The target is a Uma2 family endonuclease (restriction endonuclease fold) from Sphingomonas.

Target sequence: MRTDPAYRKITADEFLAMDFNTDRRFELHDGVIVMMAGGSEAHAWVQGNLHVALRIVLKGSGCRPYGPDMAVRTSTTDIRYPDLSIHCGPRPDNDEAITALDAPVAIVEVLSPGTTTLDQGTKLEEFKALASVQAVAFVDPVNELVRTVSRHAGGGWIDTMFAARDLDFPFLGVTIPHAEIFAAD

Starting minibinder sequence: MDKEEILEEYEELVENIDDQREALLKVLEEVAEKYADLADDPEFFEFLLKLQIEAAIYFSEKLQEKNQ

Co-folded model of the target and the binder:
């Protein structure tokens, strides 16, 4: 009796080398290629607000935000494209060859239509497993809520749960006011 | 083998599965089991890989249609 799947898991390296021959976007979830859902106007608007705010606040700090085109390798069989990932240290010398990064210090996910509580939990655990990650934030563009799960200095994690609050990454000296995240213009 | 015809054949198998990864795994397992005699053929592995990409598109679009 077989105990393993009849198919072979795709590695992150294999995934990153693929030509999908389509404008659709995919992630790799434990060796399985999964199509990414499209975002709403609300999702795109809030993601843009966050990206601008983070780029300004982090300028000159040695850290920078990347948008959803930057792959994050979370394991040998997992590739994610978070709405924002914050990375520190000098930019790579061979930047054209780099298609994935593996040591973000923070992740920000803007919820989109069809995002489930299960999907959020799975993503959260994946990012928490990266030793570099100090915080994962979830932003609800419809209800204008922010949740942050941050690594505690004494061990473990502090989860703020969703509420109307600022995006706060104290370890980076970052606070993005709620009004700026959800600004109409 | 025609990947679109395979996907249509297995649509009933996955119609009540809301999780995309779970649905894709189910189809891949069924196809690999049906064609078990080809398991050692590298061309069949390439076929399964391309099927996986097309299935991801197909079932994502079908799920969106159900939710409209």
């Amino acid at each position: 009796m077989r105990t393993d799947p009849a198919y072979r898991k795709i590695t992150a390296d294999e995934f990153l080398a693929m030509d999908f021959n389509t404008d659709r976007r995919f992630e790799l979830h434990d060796g399985v290629i999964v199509m990414m859902a499209g975002g709403s106007e609300a999702h795109a608007w809030v993601q843009g607000n966050l990206h601008v705010a983070l780029r300004i606040v982090l300028k000159g700090s040695g850290c920078r935000p990347y948008g959803p085109d930057m792959a994050v390798r979370t394991s040998t069989t997992d590739i994610r494209y978070p709405d924002l990932s914050i990375h520190c240290g000098p930019r790579p010398d061979n930047d054209e060859a780099i298609t994935a990064l593996d040591a973000p210090v923070a992740i920000v996910e803007v919820l989109s239509p069809g995002t489930t509580t299960l999907d959020q939990g799975t993503k959260l655990e994946e990012f928490k497993a990266l030793a570099s990650v100090q915080a994962v934030a979830f932003v609800d563009p419809v209800n204008e809520l922010v949740r942050t799960v941050s690594r505690h200095a004494g061990g473990g994690w502090i989860d703020t749960m969703f509420a109307a609050r600022d995006l706060d990454f104290p370890f980076l000296g970052v606070t993005i006011p709620h009004a700026e995240i959800f600004a109409a213009d | 083998m025609d990947k679109e015809e395979i996907l249509e054949e297995y649509e009933e198998l996955v119609e009540n599965i809301d999780d995309q990864r779970e649905a894709l795994l189910k189809v891949l397992e069924e196809v690999a089991e049906k064609y078990a005699d080809l398991a050692d053929d590298p061309e069949f592995f390439e076929f399964l890989l391309k099927l996986q990409i097309e299935a991801a598109i197909y079932f994502s679009e079908k799920l969106q249609e159900k939710n409209q």

All structures and changes in binding described here come from computation, not from measurement.

## Mutant 1

Versus the starting design, our first template, the mutant with Q20Y, L28K, I53V and A56K is probably a much weaker binder. It has no reliable pose. In the template, binder Gln20 hydrogen-bonds to the backbone of target Met35, Leu28 rests on target Tyr7, and Ile53 and Ala56 meet target Phe26. Lysines at two nonpolar contacts are plausible culprits, but the replacements cannot be separated.

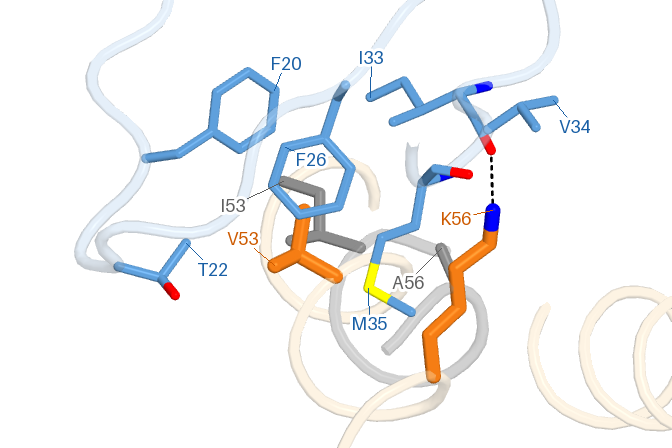
I53V and A56K near target Phe20, Phe26 and Met35, with old side chains gray, new ones orange and target residues blue. Here and below, any dashes link polar atoms that lie close in one sampled model; a bond that most other predictions lack is treated as absent in the text.

## Mutant 2

With Q20M, A32I and I57L, the binder is predicted to hold the target far less firmly. Again the pose is uncertain. Methionine lacks the amide of binder Gln20, isoleucine may crowd the spot where Ala32 meets target Ala6, and leucine reshapes the contact with target Arg24, Phe26 and Met35. Any of these could be responsible.

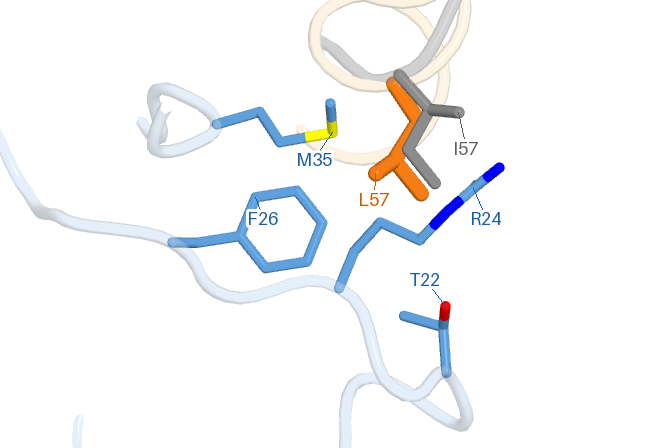
I57L laid onto the template's pose, near target Arg24, Phe26 and Met35.

## Mutant 3

As far as predicted binding goes, the combination of R21Y, E29N and S60N is beneficial. Binder Arg21 forms a salt bridge with target Asp30; Tyr21 hydrogen-bonds to that residue instead and lies against it, His29 and Val32. Binder Asn29 reaches the backbone of target Tyr7, where glutamate has no lasting contact, and Asn60 keeps the contact with target Met35. The credit belongs to the set, which becomes the template.

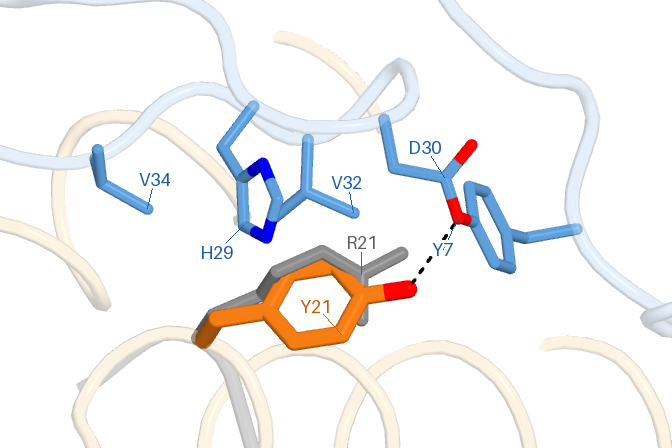
R21Y beside target His29, Asp30 and Val32.

## Mutant 4

Compared with this template, the Q20F, Y21R, L28F and F45K mutant is likely to bind much more weakly. No dependable pose emerges. It gives up the binder's Gln20 amide and Tyr21 ring, enlarges the side chain facing target Tyr7, and puts a positive charge where Phe45 meets target Arg8. Repulsion may contribute, though this is not tested alone.

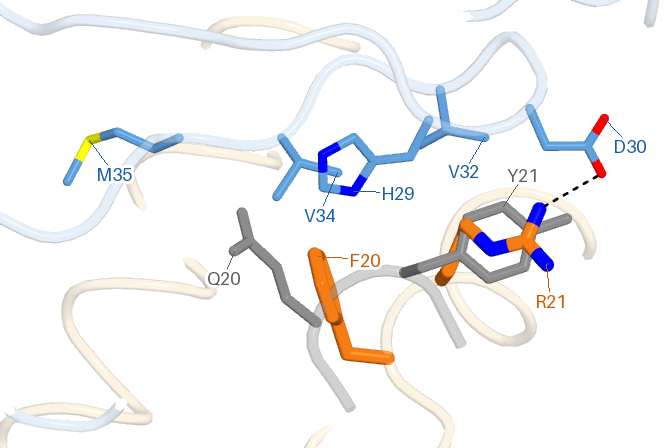
Y21R and Q20F near target His29, Asp30, Val34 and Met35.

## Mutant 5

With D19P, E33R and Q64I, the binder's modelled grip is far looser. Its placement is unresolved, and the old contacts explain little: binder Asp19 touches target Leu118 near the like-charged Asp119, Glu33 grazes target Ala6, and Gln64 has no steady partner. Proline might distort the binder's loop.

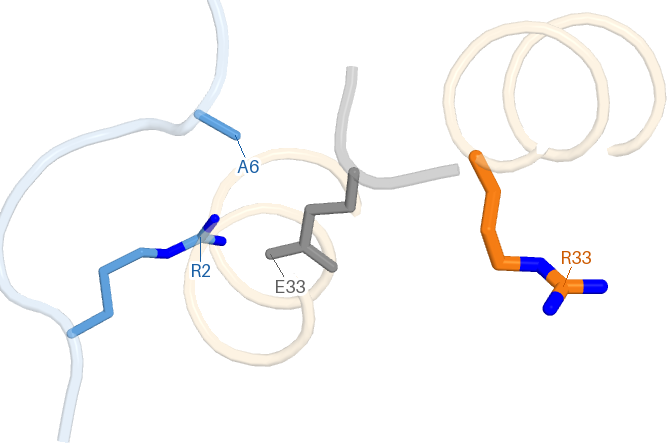
E33R laid onto the template's pose, near target Arg2 and Ala6.

## Mutant 6

For predicted binding, Q52L is strongly detrimental. This single replacement leaves no trustworthy pose. Binder Gln52 lies against target Val32 and Ile33 and hydrogen-bonds to the Ile33 backbone. Leucine is similar in size but cannot make that bond. The inference is that even a strand with hydrophobic side chains can need a polar partner for its backbone.

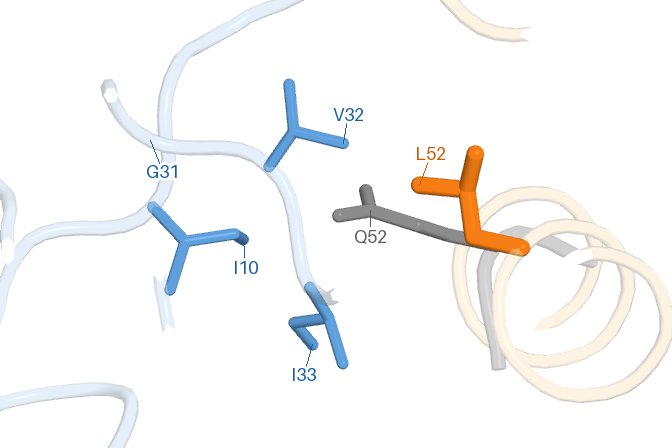
Q52L laid onto the template's pose, near target Val32 and Ile33.

## Mutant 7

Versus the template, the L25R mutant is probably the stronger binder. Binder Leu25 only brushes target Tyr7 and Val32, whereas Arg25 settles against target Arg2 and Tyr7. Binder Glu22 gains a salt bridge with Arg2, and Asn29 trades its hydrogen bond to Tyr7 for packing. These contacts apparently outweigh having two arginines close together. L25R is carried forward.

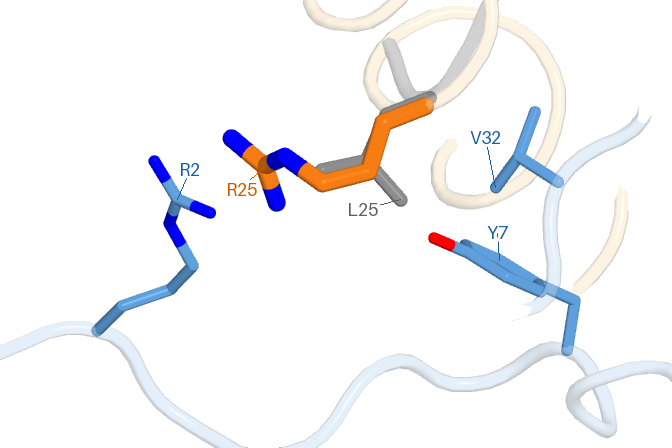
L25R near target Arg2, Tyr7 and Val32.

## Mutant 8

With L24Q, the binder is expected to hold the target about as firmly. Binder Leu24 sits on target Val32 and Val34; Gln24 instead hydrogen-bonds to the backbone of target Ile33, while binder Gln20 loses its packing against target Met35. The new bond seems to offset the lost packing. The template is unchanged.

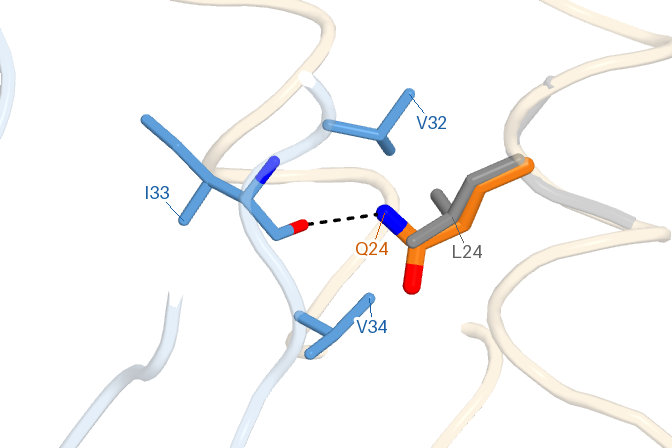
L24Q beside target Val32, Ile33 and Val34.

## Mutant 9

Together, E9R, L24Q, K26E and A32S are highly beneficial to computed binding. Binder Gln24 now both bonds to the target's Ile33 backbone and touches Val32. Ser32 meets target Ala6 and Tyr7 as alanine does, and binder positions 9 and 26 make no steady contact before or after. Elsewhere, binder Phe45 gains target Ile10 and Glu14, and Leu28 gains target Val32 as Gln52 loses it.

Since L24Q alone is neutral, the gain appears to need at least one of the other replacements, though the contacts do not say which. All four enter the template.

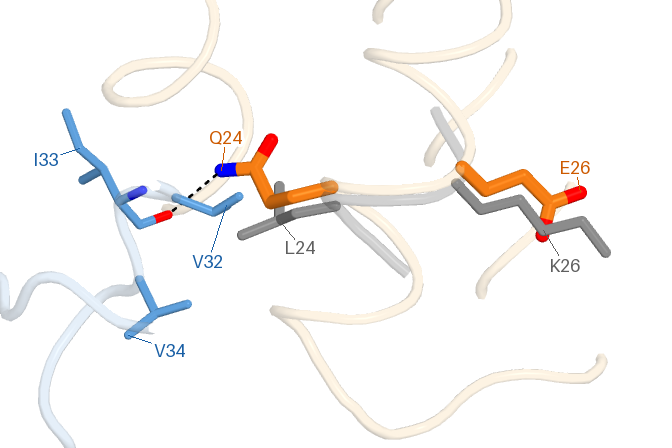
L24Q and K26E, with target Val32, Ile33 and Val34.

## Mutant 10

Against the new template, the N16K, A55L and Q64E mutant is probably the weaker binder. None of these positions steadily touches the target, before or after. Binder Ala56 gains target Val34 and Met35, while Gln20 loses packing on Met35 and Phe45 loses target Glu14. The effect is presumably indirect.

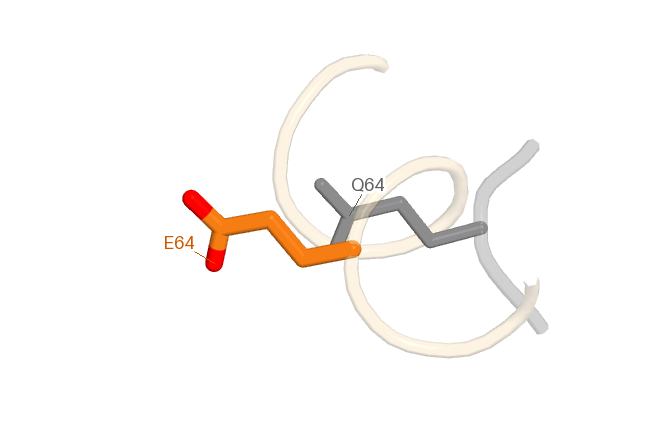
Q64E, with the template laid onto the mutant's pose and no target residue near enough to draw.

## Mutant 11

With F45L, the binder is predicted to hold the target less firmly. Binder Phe45 spans target Arg8, Ile10 and Glu14, but Leu45 keeps none of these contacts. A restored hydrogen bond from binder Asn29 to the target's Tyr7 backbone does not compensate. Hydrophobicity alone seems insufficient without the ring's reach.

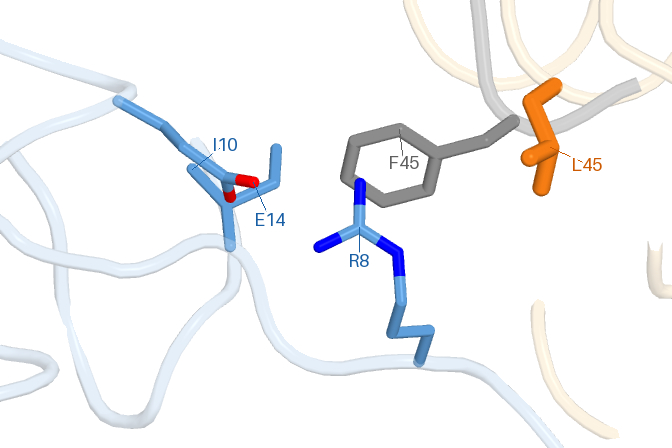
F45L near target Arg8, Ile10 and Glu14.

## Mutant 12

In terms of modelled binding, the set Q20L, Q24L, N29K and N60S is very detrimental. Binder Leu20 loses hold of target Val34 and Met35, while positions 24, 29 and 60 still touch target Val32, Tyr7 and Met35, respectively. Hydrogen bonds to the target backbone at Met35, Ile33 and Ala6 all vanish. Their joint loss is a reasonable explanation, without singling out one replacement.

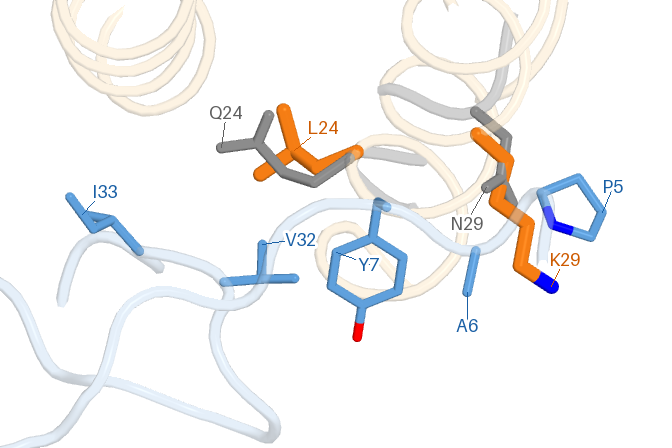
N29K and Q24L near target Ala6, Tyr7, Val32 and Ile33.

## Mutant 13

Versus the template, the Y21L mutant is probably by far the weaker binder. Binder Tyr21 hydrogen-bonds to target Arg2 and Asp30 and packs against both, as well as His29 and Val32. Leu21 touches only His29, Val32 and Val34. Even with a new salt bridge from binder Arg25 to Asp30, the missing ring and hydroxyl appear costly.

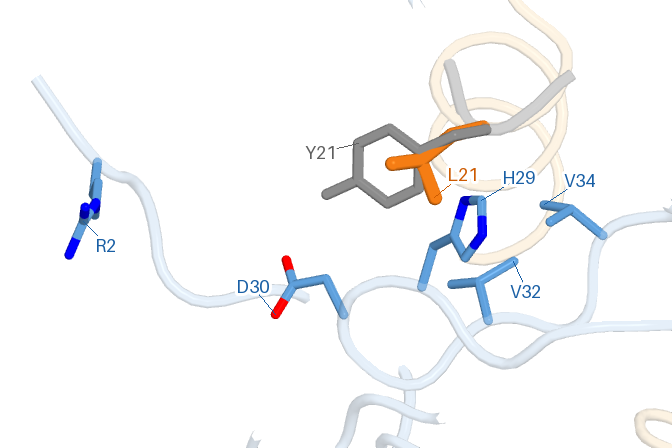
Y21L among target Arg2, His29, Asp30, Val32 and Val34.

## Mutant 14

With F45Q, the binder's predicted hold is weaker. Binder Gln45 just skims target Arg8 and misses the Ile10 and Glu14 that phenylalanine reaches. Binder Leu49 also loses target Ile10, amid other packing shifts. As both leucine and glutamine fall short, a broad aromatic surface is probably what suits this site.

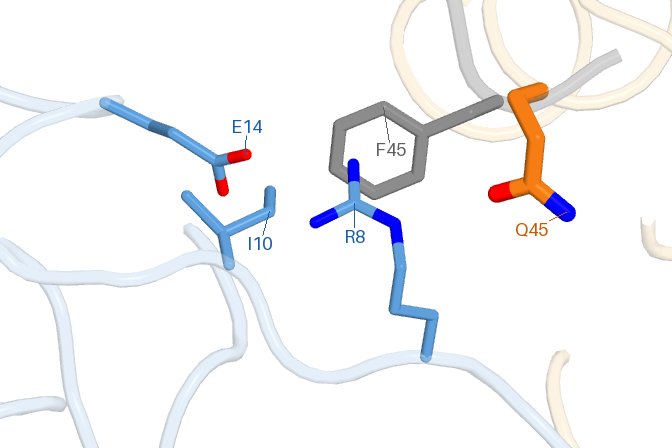
F45Q near target Arg8, Ile10 and Glu14.

## Mutant 15

Where computed binding is concerned, Y21H, R25M and L28V together are severely detrimental. Binder His21 bonds to the target's His29 backbone but lacks tyrosine's bonds to Arg2 and Asp30. Met25 keeps target Tyr7 but loses Arg2 and arginine's bond to the Thr3 backbone. Val28 keeps Tyr7 but loses target Val32. Release of the target's N-terminal loop may matter, though the individual effects are unknown.

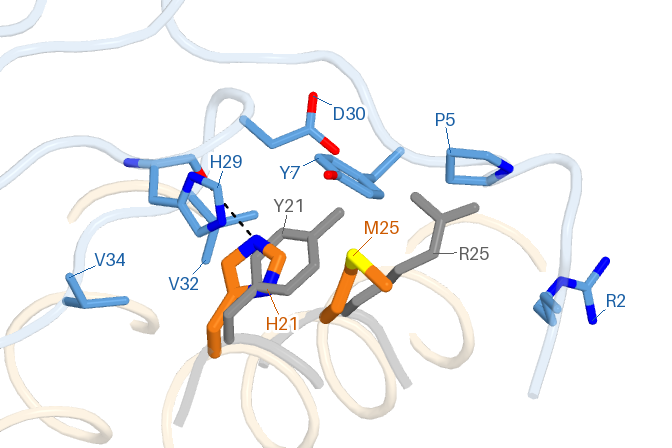
Y21H and R25M near target Arg2, Tyr7, His29 and Asp30.

## The resulting design

Mutant 9 is the best overall, with a confidently modelled interface and much stronger predicted binding than the start. It carries E9R, R21Y, L24Q, L25R, K26E, E29N, A32S and S60N.

Final sequence: MDKEEILERYEELVENIDDQYEAQREVLNEVSEKYADLADDPEFFEFLLKLQIEAAIYFNEKLQEKNQ

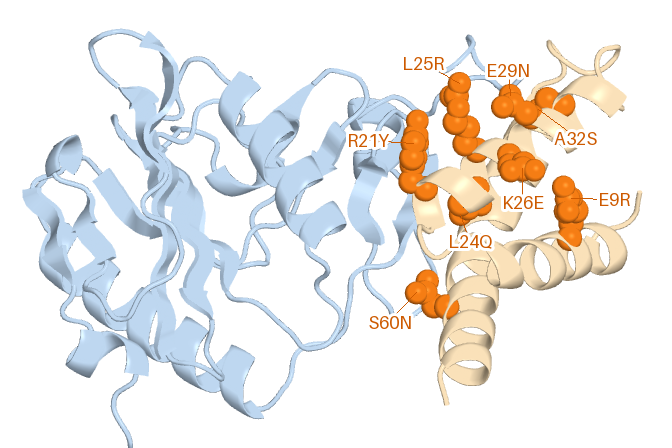
The whole final complex, with the target pale blue, the binder pale orange and side chains that differ from the start as orange spheres.

## What this target wants

The predictions favor binder amides facing the backbone of the target strand from Val32 to Met35. The evidence is clearest for Gln52. Gln20 is replaced only alongside other residues, always unfavorably, and Gln24 alone is no better than leucine.

They also favor tyrosine at binder position 21, bridging target Arg2 and Asp30, arginine at 25 against the target's N-terminal loop, and phenylalanine at 45 across target Arg8, Ile10 and Glu14. Less directly tested are the binder's nonpolar contacts: Leu28 on target Tyr7 and Val32, and Leu49, Ile53, Ala56 and Ile57 on the patch of target Ile10, Met18, Phe20, Phe26 and Met35.

The models argue against exchanging backbone-bonding amides for hydrophobic side chains, shrinking the aromatics at 21 and 45 and, more tentatively, putting lysine into nonpolar contacts. Nor do they support treating positions outside the interface as free to change.